The target is an NADPH-dependent FMN reductase-like domain-containing protein from Eubacteriales.

Target sequence: MALCVVLIVMPMSKPEQVLVLFGSPNKKGYTHILTSLYLEQLQNKLHNQMEIEYIYAYEKKYLPCLGCEKCDTTGVCIWNQKDQYDQLLEKIQQADTVVLASPVYFSGFPAPLKALIDRAQQKYAVKFKNGKGVNQKLRRGVLISTCGADTTKFFPMLQLAAGMFFDCLDIGIAETLFASNTDDPGNIKISDMEQKARDVK

Starting minibinder: GDDDDEDDAIYERHYRAHMEQLRAQLASLRARREAAGDGEEAEVLRLQEAVVRLHIEMKKDFRRLWREARRRRRQQ

Co-folded model of the target and the binder:
């Protein structure tokens, strides 16, 4: 009886593949904390059918795009083998959800994460210059960002950049989560996530 | 298999889904802005609304570029 109930309720399915592109130099700071809160809510929604991988931009140190335009014809960046950006692209292509998680540095992303983002120029070229590279899966993009100052005015700038990055990768930006005033831990302000975290479905 | 027809159908399906998400976000931001009244919160929501509008327009441009690229591939 119990075995039959389990088989009826839980059809076999693959775990959701969640890839976090992490842009903070501090692996245990508020960017990490906010990301962990989001992933806990997502894990509950998915009934623990989720696998998470972090890519730490400050550890990978991907080389910056040179603007050389060689990928316009080859579809491949000249640096891909040197810094293993091709392995990152494979993980992105397999992911169901991709999270950009980053503090705000000067109205933008920290330099190591921005280098990772700019290297998506090769995917832009494949898709929009050469008409290739669509992914069969409809995939979700998430932007998680933190700001030390007591203001939310900088987050829209990161939101636009994240959206364009995701567009190159066949990912739609679906959720944003922001925390401001992280320099004053007793008075951190969270927006967008609090509303979405309460919506289980 | 028939990669050209399948790729076109996949792109258009994803385009519709992602645009629907952006338009829903735009509607939500408008409602929140109207509820916020005047002040800094309403100003930030106006900026977010403008960003989503810009993103929608840029996705329309990306779709045009995709279609041009697909046409060129079929001519080769």

All structures and binding effects here are computed estimates awaiting experimental confirmation.

Is binding favoured by giving the binder glutamate in place of Ile10, phenylalanine in place of Leu54, isoleucine in place of Lys59 and tyrosine in place of Phe62? Disfavoured, the prediction says, so the starting design remains the baseline. The other changes keep their contacts, but isoleucine cannot form Lys59's salt bridge to target Asp167, a plausible cost.

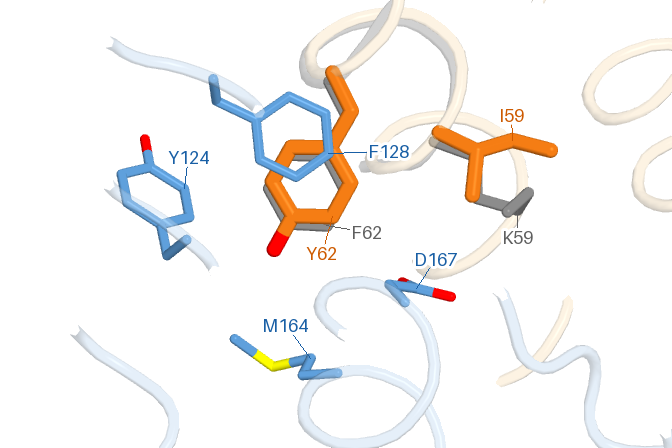
Binder Phe62 to tyrosine and Lys59 to isoleucine near target Tyr124, Phe128 and Asp167, with old side chains gray, new ones orange and target residues blue. In every panel, a dashed line is a polar contact in that particular model; only those that persist from model to model count as bonds in the text.

Could glutamate in place of Gln21, valine in place of Gln25, serine in place of Leu47 and alanine in place of Val51 boost binding? No, predicted binding stays level, and the baseline stands. The smaller side chains at 47 and 51 loosen contact with target Pro156 and Leu160, while Val25 finds target Met193, perhaps compensating.

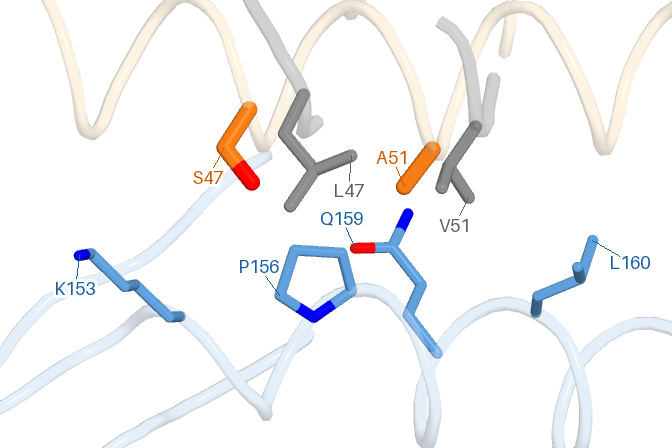
Binder Val51 to alanine and Leu47 to serine near target Pro156 and Leu160.

If I introduce tyrosine in place of both His55 and Trp66, does binding go down? Yes, predicted binding drops. In the binder's second helix, Tyr55 loses histidine's hydrogen bond to target Asp167, and Tyr66, smaller than tryptophan, no longer reaches target Gly131 and Lys132. Either loss could matter.

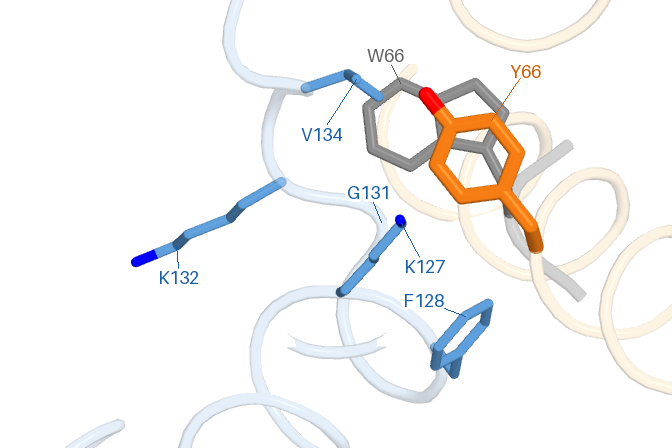
Binder Trp66 to tyrosine near target Phe128, Gly131 and Lys132.

How do alanine in place of His18, phenylalanine in place of Glu40, isoleucine in place of Val44 and glutamine in place of Met58 rate for affinity? Strongly negative, by prediction. Alanine gives up His18's hold on target Leu138 and Gly172, including a backbone hydrogen bond. Ile44 only grazes the target, and binder His55 loses its bond to Asp167, so the cause may be shared.

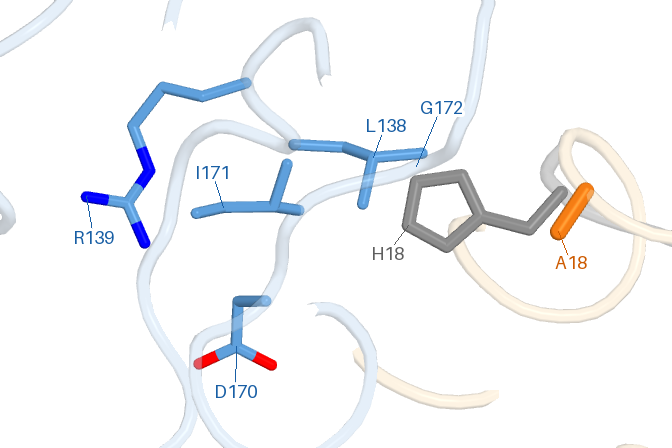
Binder His18 to alanine near target Leu138 and Gly172.

True or false: a variant with valine in place of His18, tyrosine in place of both Leu47 and Leu54, and lysine in place of His55 would outperform the baseline. False, it is predicted to fall far short. No reliable binding position emerges. Removing both histidines' hydrogen bonds is a possible cause, as is crowding against target Pro156 and Leu160.

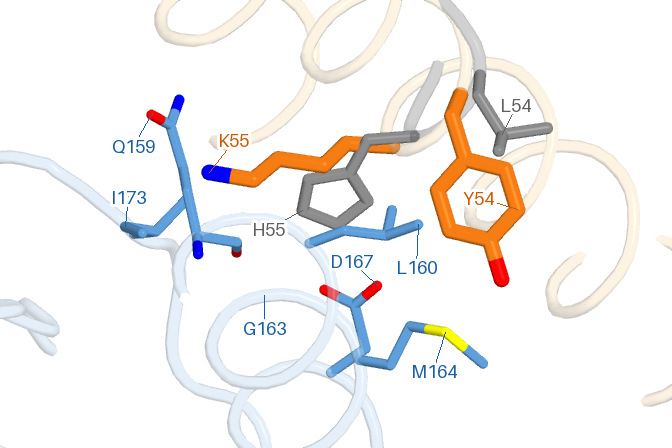
Binder His55 to lysine and Leu54 to tyrosine, overlaid on the baseline pose near target Leu160 and Asp167.

Were the binder to carry tyrosine in place of Gln21, histidine in place of Lys59, glutamine in place of Arg70 and aspartate in place of Arg72, how would it fare? Far worse, as modelled. Tyr21 gains contact with target Ile173, but the binder shifts, losing the salt bridge to target Asp167 and Arg72's hydrogen bond to the target's Lys129 backbone. Gln70 preserves the bond to target Gly131, making it a less likely cause.

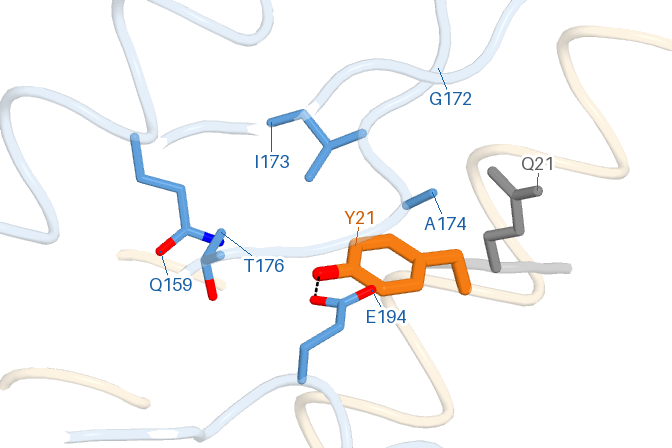
Binder Gln21 to tyrosine near target Gly172 and Ile173.

Is complex formation favoured by glycine in place of Phe62 and glutamine in place of Leu65? Favoured, the prediction says, and this becomes the baseline. Where leucine only brushed the target, Gln65 hydrogen-bonds to Tyr124 and rests against Phe128. Glycine surrenders the ring's packing, but may let the helices settle differently: binder His14 now bonds to target Asp170. Neither change is tested alone.

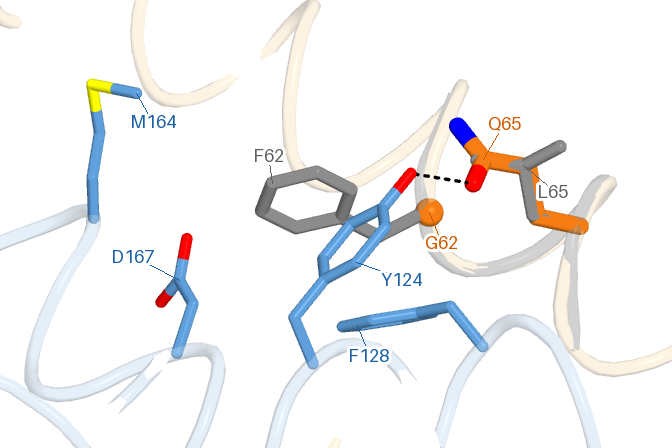
Binder Phe62 to glycine and Leu65 to glutamine near target Tyr124 and Phe128.

Could asparagine in place of His14 and alanine in place of Ser28 strengthen binding? No, it is expected to stay level, and neither is kept. Asn14 trades the hydrogen bond to target Asp170 for bonds to the backbone of target Gln136 and Leu138, apparently an even exchange. Position 28 makes no lasting contact either way.

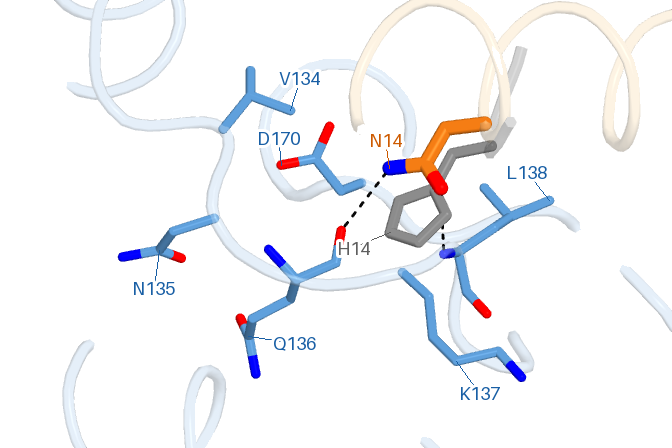
Binder His14 to asparagine near target Gln136, Leu138 and Asp170.

With leucine in place of both His14 and Arg32, does binding go down? Yes, predicted binding drops sharply, with no dependable docked arrangement. Arg32 only skims the target in the baseline, so suspicion falls on position 14, where leucine cannot make the side-chain hydrogen bonds that histidine and asparagine offer.

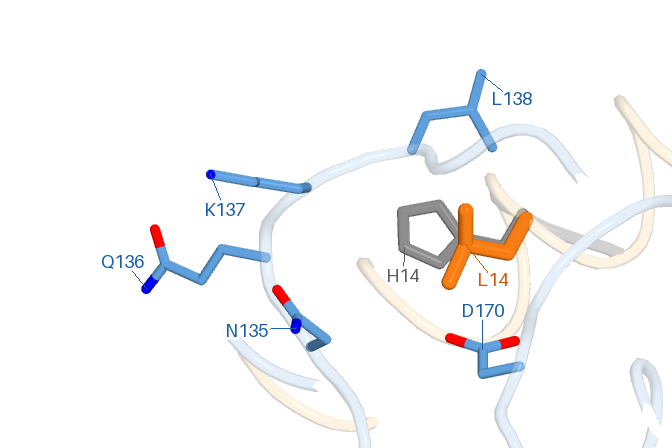
Binder His14 to leucine, overlaid on the baseline pose near target Leu138 and Asp170.

Are glutamate in place of Asp7 and isoleucine in place of Leu47 positive, negative or null for affinity? Null, by prediction, so the baseline stays. Both preserve the side chain's character and its contact, with target Val134 and Pro156 respectively.

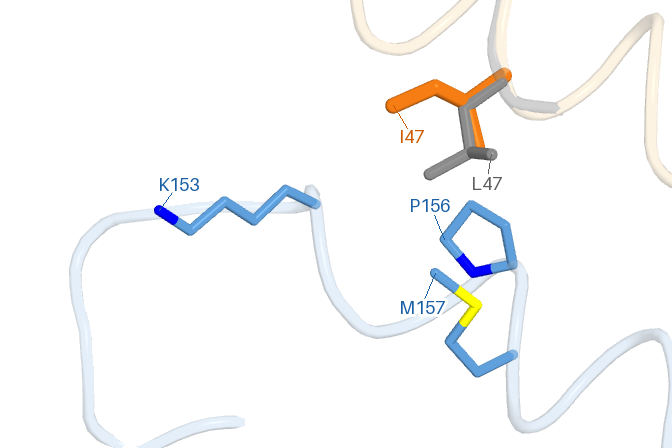
Binder Leu47 to isoleucine near target Pro156.

True or false: glutamate in place of Gln25 with phenylalanine in place of Met58 would beat the baseline. True, as modelled, and both carry forward. Glu25 exchanges a bond to the target's Ile173 backbone for a hydrogen bond to Gln159 and a salt bridge to Lys196, despite the like charge of nearby Glu194. Phe58 keeps methionine's contact with target Met164 and adds Tyr124 and Asp167, perhaps using room vacated by binder Phe62.

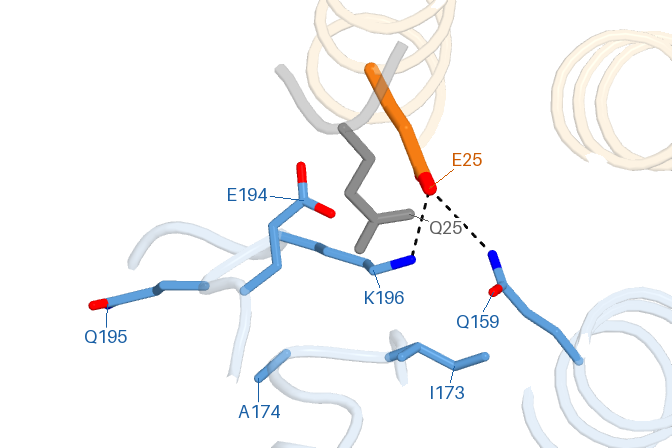
Binder Gln25 to glutamate near target Gln159, Glu194 and Lys196.

How would the binder fare with glutamate in place of Asp3, alanine in place of Glu6, phenylalanine in place of Tyr11 and glutamine in place of Arg70? Better, by prediction, making this the baseline. Phe11 adds target Lys127 to its contacts with Phe128 and Val134, a largely nonpolar patch that may suit a plain ring. Gln70 keeps the bond to target Gly131, Ala6 loses one to Gln136, and Glu3 stays clear. These contacts only partly explain the gain.

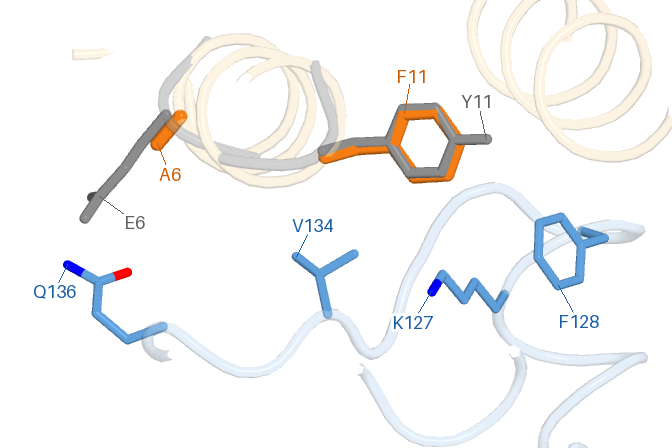
Binder Tyr11 to phenylalanine and Glu6 to alanine near target Lys127, Phe128, Val134 and Gln136.

Is binding favoured by tryptophan in place of both Phe11 and Arg72, tyrosine in place of Leu47 and phenylalanine in place of Gly62? Strongly disfavoured in the prediction, which yields no trustworthy complex. The added bulk may crowd the interface, particularly around target Phe128, but no single ring can be blamed.

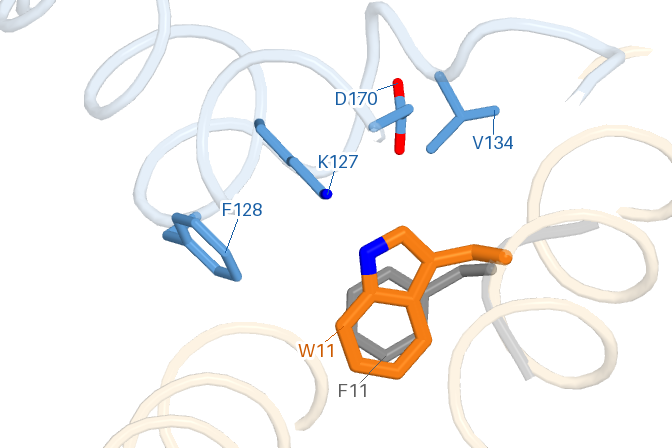
Binder Phe11 to tryptophan, overlaid on the baseline pose near target Lys127, Phe128 and Val134.

Could methionine in place of Asp7 and arginine in place of His55 boost binding? No, predicted binding falls steeply, and the binder's placement is uncertain. Arginine could in principle pair with target Asp167, but histidine's compact fit beside target Gly163 may matter more than charge. Methionine's effect near target Val134 cannot be separated out.

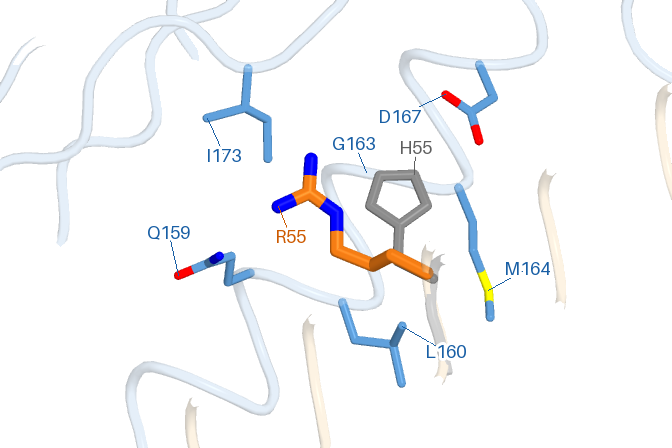
Binder His55 to arginine, overlaid on the baseline pose near target Gly163 and Asp167.

If I put asparagine in place of Ile10 and tyrosine in place of His18, Gln65 and Arg73, does binding go down? Yes, computed binding plunges, leaving no credible pose. Asparagine may suit target Val134 less than isoleucine does, and tyrosines may not fit where His18 meets target Gly172 or Gln65 bonds to Tyr124.

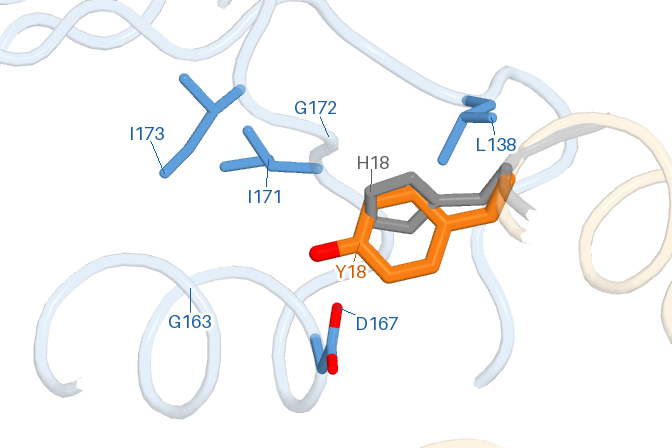
Binder His18 to tyrosine, overlaid on the baseline pose near target Leu138 and Gly172.

How do lysine in place of Glu25, leucine in place of both Glu43 and Gln65, and asparagine in place of His55 rate for affinity? Strongly negative, by prediction. Lys25 forms a salt bridge with target Glu194 but abandons Gln159 and Lys196. Asn55 and Leu65 lose the hydrogen bonds to target Asp167 and Tyr124, while position 43 stays out of contact. Together, the lost bonds probably outweigh the new pairing.

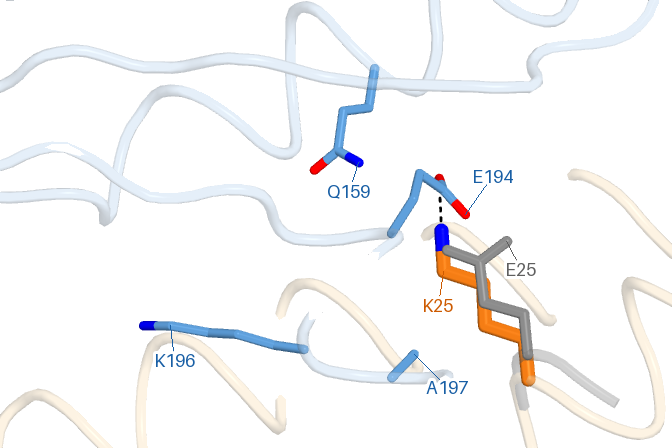
Binder Glu25 to lysine near target Gln159, Glu194 and Lys196.

The best design comes from the twelfth trial and carries Glu3, Ala6, Phe11, Glu25, Phe58, Gly62, Gln65 and Gln70. It is predicted to bind far better than the start, with a confidently modelled interface.

Final sequence: GDEDDADDAIFERHYRAHMEQLRAELASLRARREAAGDGEEAEVLRLQEAVVRLHIEFKKDGRRQWREAQRRRRQQ

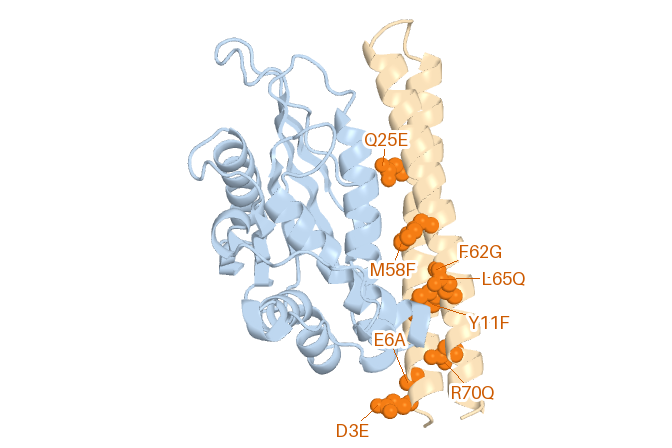
The final complex, with the target pale blue, the binder pale orange and changed side chains as orange spheres.

What does this target want from a binder? On the first helix, the predictions favour phenylalanine at 11 against target Phe128 and Val134, a hydrogen-bonding side chain at 14, histidine at 18 beside Gly172, and glutamate at 25 for Gln159 and Lys196. On the second, they favour modestly sized side chains facing target Pro156 and Leu160, and His55 and Lys59 engaging Asp167. They also favour Phe58, Gly62 and Gln65 around target Tyr124 and Phe128, with Trp66 and Arg72 toward the Lys129–Val134 stretch.

The predictions discourage replacing His18 or His55, removing the salt bridges from 25 and 59, putting leucine at 14, or adding several bulky rings at once. Every trial combines changes, so these preferences for single positions remain inferences.